The target was a DUF835 domain-containing protein from Candidatus Bathyarchaeota archaeon.

Target sequence: MSGATLLYGSRRRLIEAIKNLTPKLIITSDFNLAEASIQNDDLIHIYEDPLMLGWSLTIPQSISYIVIDLQGFTSLSRDLAVNTARRIVSIAKGLCIAGKTKLIILSPARARMDGFTAPALPVHSIDDEVINLEANSSATIHNPLKLKN

Starting minibinder: SNYSPSDVTLIVEKEKGKVTYRFHFSPGVKDPKEALLRLFERQLNAGAENASEEKKKKAEELIEEFKKLAEREDLSNEEAARHFAELYRRFRQ

All structures and binding effects here are model predictions, and experiments might show something different.

The first trial, S4N with R42K, was predicted to be neutral. Binder position 4, in a loop, traded a glancing contact with the target's M52 for one with D49. In helix 1, R42 had hydrogen-bonded to the backbone of the target's E48, which lysine only grazed. Keeping a long, positive side chain near that acid may have been enough. The starting design remained the incumbent, the best so far.

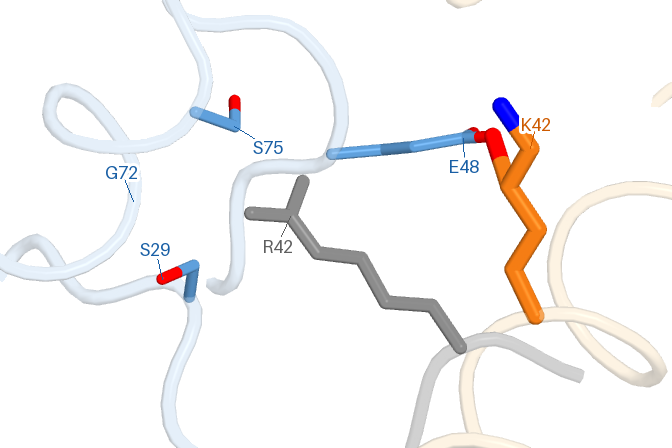
R42K near target S29, E48, G72 and S75, with the old side chain gray, the new one orange and target residues blue. Throughout, dashed lines are the polar contacts of just the one model drawn; the description keeps to bonds found in a majority of the models.

R22E scored below the incumbent in trial 2 and was dropped. R22, on the binder's second strand, had no lasting contact with the target, yet reversing its charge left the model unsure of the pose. The contacts did not explain why.

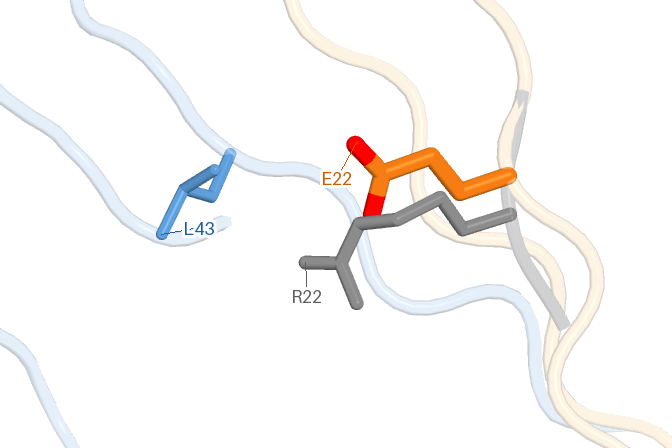
R22E beside target L43.

In trial 3, R42F underperformed in silico and was discarded, with no reliable binding mode found. Unlike arginine or lysine, phenylalanine offers neither a positive charge nor a side-chain hydrogen-bond donor, which probably made it a poor neighbor for the target's E48.

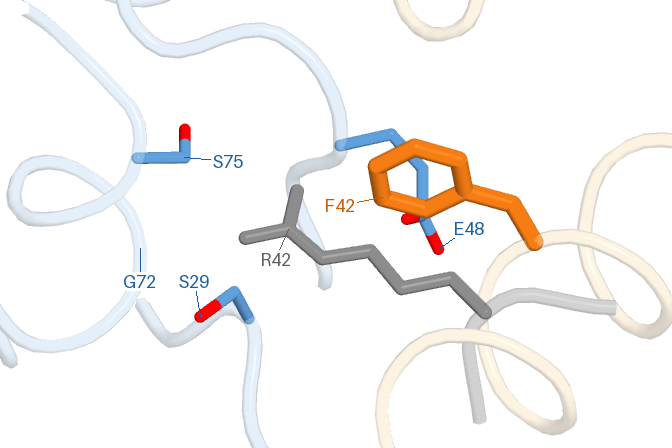
R42F near target S29, E48, G72 and S75.

Trial 4 paired D7W with V12I and outperformed the incumbent in silico, so both were kept. In the binder's opening loop, D7 had only brushed the target's M52, whereas tryptophan packed against it. On strand 1, I12 retained valine's backbone hydrogen bonding with target I44, while its packing moved from F31, I38 and I44 to I44 and I46. Either added hydrophobic surface could have helped.

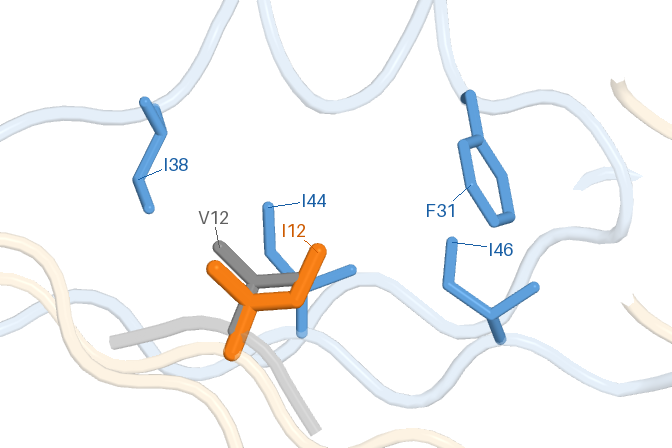
V12I among target F31, I38, I44 and I46.

G17E and L39F, in trial 5, were predicted to be strongly beneficial and were carried forward. The binder's loop residue 17 kept its backbone hydrogen bond to target N40, and glutamate added one through its side chain. In helix 1, L39 had rested on target E48; the larger phenylalanine also reached I46. Elsewhere, binder W7 gained the target's W55 and S56, and binder I11 gained L43, although Q43 lost its hydrogen bond to the target's S29 backbone. Neither swap could be credited alone.

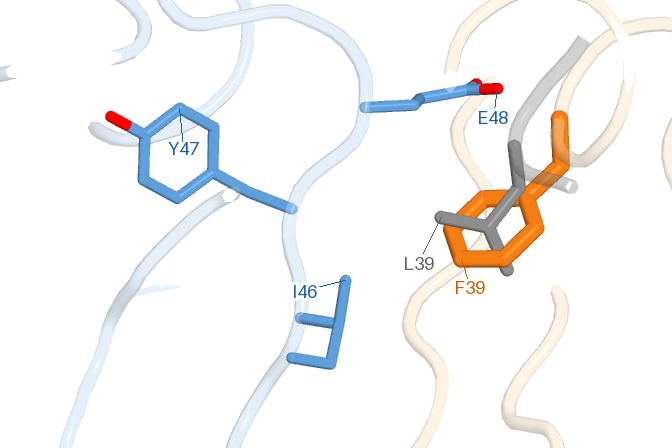
L39F beside target I46, Y47 and E48.

With Y88M, trial 6 scored above the incumbent and replaced it. Both side chains, on helix 3, packed against the target's F31, but flexible methionine may have let its neighbors settle better. Binder F84 now met F31, while Q43 and R92 stopped packing there and I11 left target L43. Binder Q43 also recovered its bond to S29, and K14 gained backbone pairing with target D42.

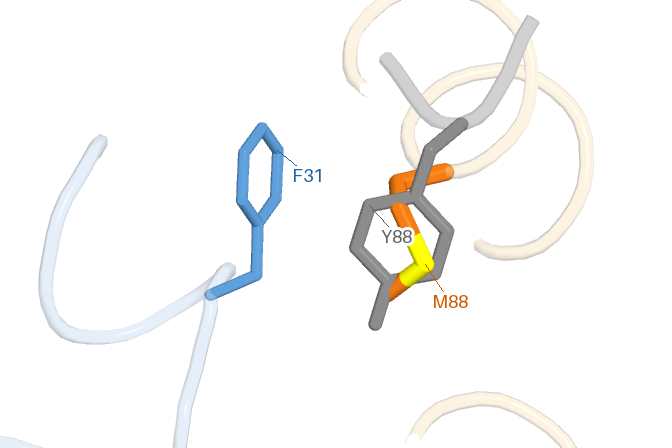
Y88M at target F31, with the old binder laid onto the new pose.

Trial 7 combined K16P and Q43I, which were predicted to be strongly deleterious and were rejected. The binder's K16 had hydrogen-bonded through its loop backbone to target N40, and Q43 in helix 1 to the S29 backbone. Proline lacks a backbone NH and isoleucine lacks a polar tip, so either might explain why the model could not place this binder with confidence.

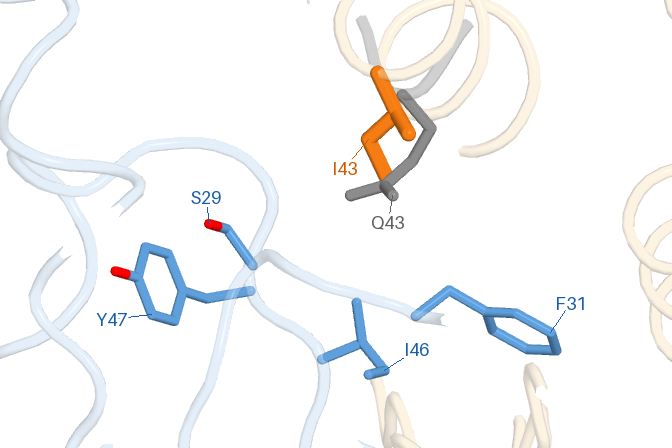
Q43I near target S29, F31, I46 and Y47, with the variant laid onto the earlier design's pose.

I12P underperformed badly in silico in trial 8, and isoleucine stayed. I12 had paired its backbone with target I44 and packed against F31, I44 and I46. Proline instead lay against I38 and D42 in a shifted pose, where binder S6 and V8 paired with target E48 and I46, and W7 left M52 and W55. Unable to donate a backbone hydrogen bond, proline probably forced the strand out of register.

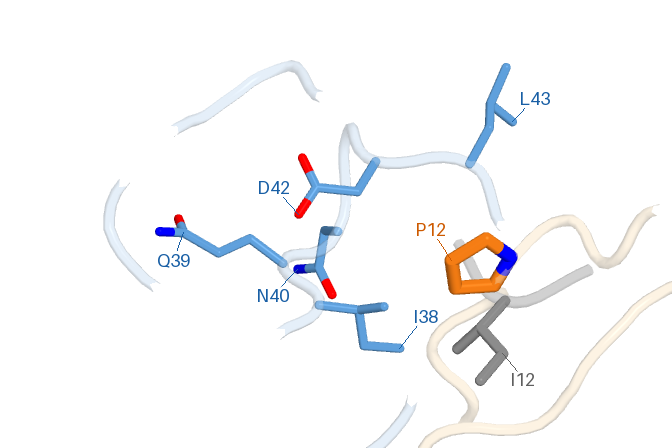
I12P near target I38, Q39, N40, D42 and L43, with the old binder laid onto the new pose.

In trial 9, F39I with R89Q scored far below the incumbent and was set aside. The binder's F39 had covered target I46 and E48, and R89 on helix 3 had formed a salt bridge with E35. No dependable pose emerged. The shorter, branched isoleucine, the lost charge, or both may have been responsible.

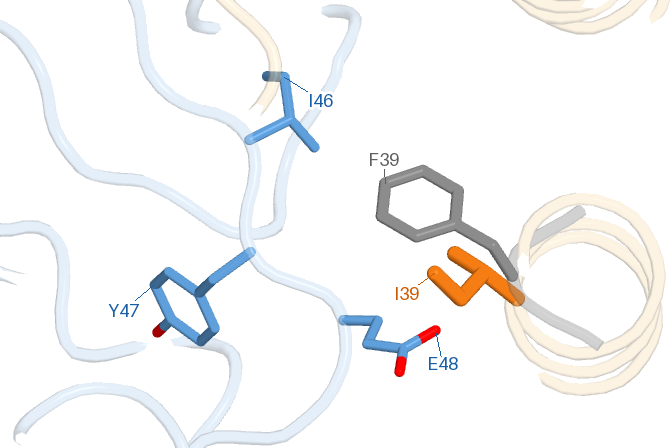
F39I beside target I46, Y47 and E48, with the variant laid onto the earlier design's pose.

K14E plus E17I was predicted to be highly deleterious in trial 10, and neither was kept. K14, on binder strand 1, had lain along target I38, Q39 and N40 and paired with the backbones of D41 and D42. The variant adopted another pose, with E14 making no persistent contact and I17 packing on N40 instead of hydrogen-bonding to it. Repulsion between E14 and those aspartates was one possible cause.

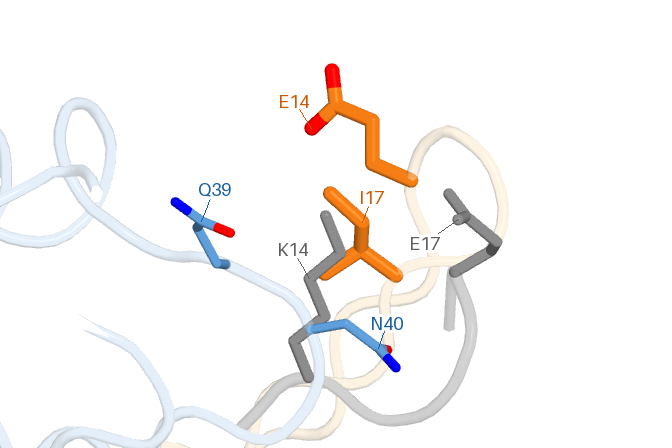
K14E and E17I near target Q39 and N40, with the old binder laid onto the new pose.

Trial 11, K16T alone, scored well below the incumbent and was abandoned, its pose uncertain. The binder's K16 had engaged target N40 through its backbone, which threonine could also do, so the contacts gave no explanation. Perhaps the loop needed lysine's charge, or a shape that threonine and proline both disfavor.

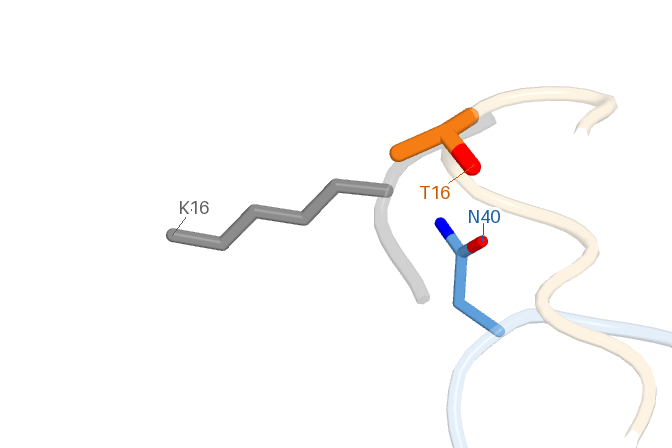
K16T beside target N40, with the variant laid onto the earlier design's pose.

R38H and A85M together underperformed severely in silico in trial 12 and were dropped. R38, in binder helix 1, had formed a salt bridge with target E48, which the shorter, mostly uncharged histidine hardly reached. On helix 3, methionine packed against target F31 as alanine had, but its bulk may have crowded the site. The pose shifted, with binder T20 pairing with target I44, W7 leaving M52 and W55, and T9 leaving H45.

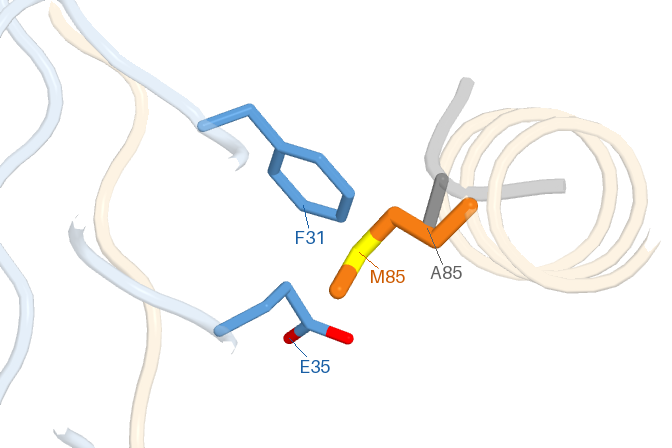
A85M beside target F31 and E35.

In trial 13, L10I was predicted to be strongly deleterious, so leucine remained. This binder strand 1 position kept its backbone pairing and packing with target I46 but lost F31. Binder F40 picked up F31, while P5 and W7 came off target W55. Isoleucine branches closer to the backbone, and that shape apparently fitted less well between F31 and I46.

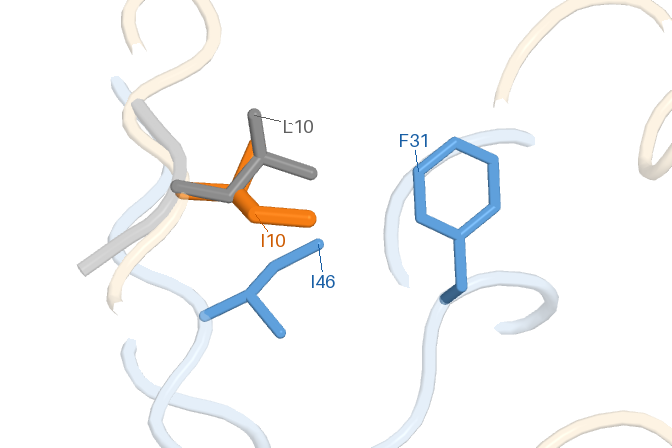
L10I beside target F31 and I46.

Trial 14, S6A with E15P, scored far below the incumbent and was rejected. The binder's S6 had only skimmed target M52, and E15 had only skimmed N40, so lost contacts hardly explained the unresolved pose. Proline may have distorted the end of strand 1, although it was not tested separately.

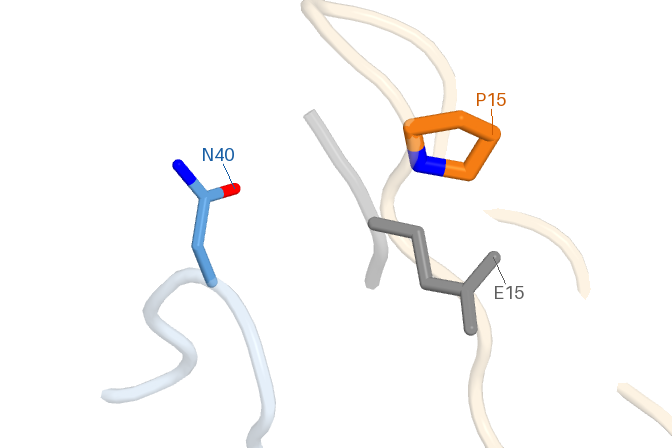
E15P near target N40, with the variant laid onto the earlier design's pose.

E13A outperformed the incumbent in silico in trial 15 and took its place. On binder strand 1, glutamate had packed against target L43, whereas alanine made only faint contact with I38, D42 and L43. Removing a negative charge near the target's D41 and D42 may have outweighed the lost packing. Meanwhile, binder R42 exchanged its hydrogen bond to the E48 backbone for a salt bridge, R89 packed against target E35, and Y21 and F84 left F31.

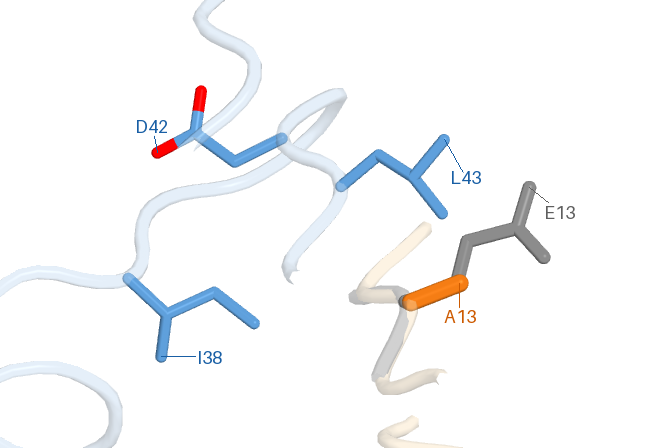
E13A near target I38, D42 and L43.

P5S was predicted to be neutral in trial 16 and was not adopted. The binder's P5 had packed against target M52, which serine scarcely reached. New contacts from binder N2 to target W55 and from R89 to F31 may have compensated.

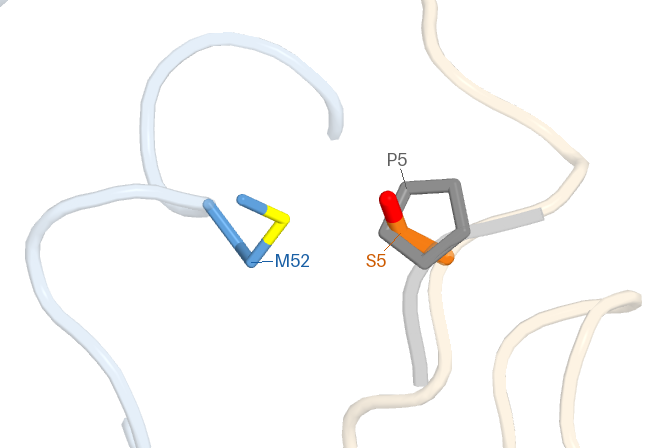
P5S beside target M52.

In trial 17, K14I with M88D scored far below the incumbent and was discarded, with no convincing pose. The binder lost the lysine that had lain along target I38 to N40, beside the aspartates, and the methionine that had covered F31. Removing that positive charge or placing a carboxylate against an aromatic ring could each have been costly.

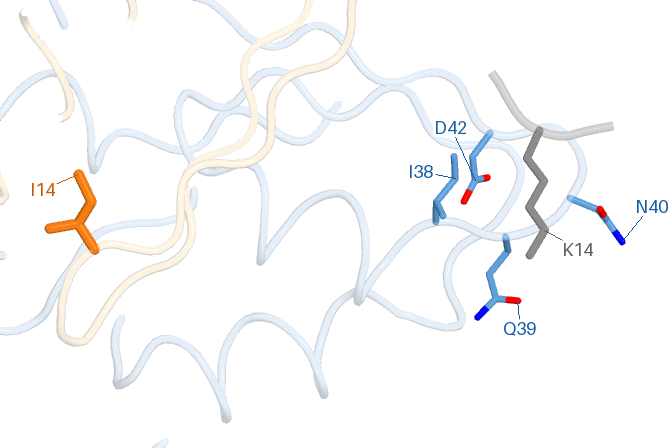
K14I near target I38, Q39, N40 and D42, with the variant laid onto the earlier design's pose.

The best design overall came from trial 15 and carried D7W, V12I, E13A, G17E, L39F and Y88M. It scored far above the start, with a confidently modelled interface.

Final sequence: SNYSPSWVTLIIAKEKEKVTYRFHFSPGVKDPKEALLRFFERQLNAGAENASEEKKKKAEELIEEFKKLAEREDLSNEEAARHFAELMRRFRQ

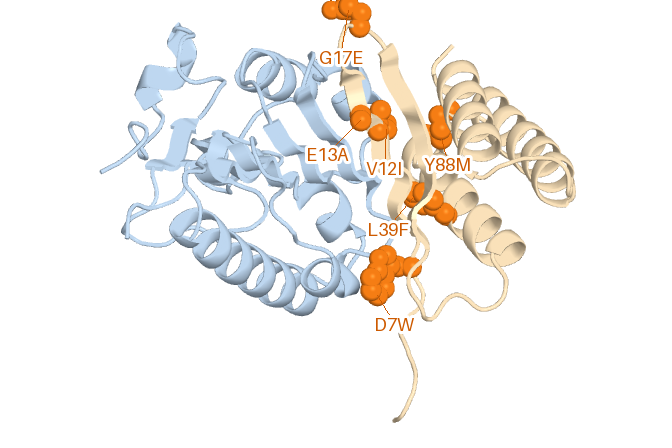
The whole final complex, with the target pale blue, the binder pale orange and side chains differing from the start as orange spheres.

Overall, the predictions favored a binder strand paired with the target's D41 to I46 segment, through binder positions 10, 12 and 14. They favored leucine at 10, isoleucine at 12 and methionine at 88 around target F31, and alanine over glutamate at 13. Binder W7 against target M52 and W55, F39 against I46, and E17 bonding to N40 belonged to the preferred design, though each arrived with another swap.

Around this core, the best design kept lysines at 14 and 16, R38 and R42 facing target E48, and R89 and R92 facing E35. The predictions argued against proline in the pairing strand, isoleucine at 10, threonine at 16, glutamate at 22 and phenylalanine at 42. Less certainly, since these came from paired swaps, they also disfavored acids at 14 or 88 and the loss of positive charges facing the target's glutamates.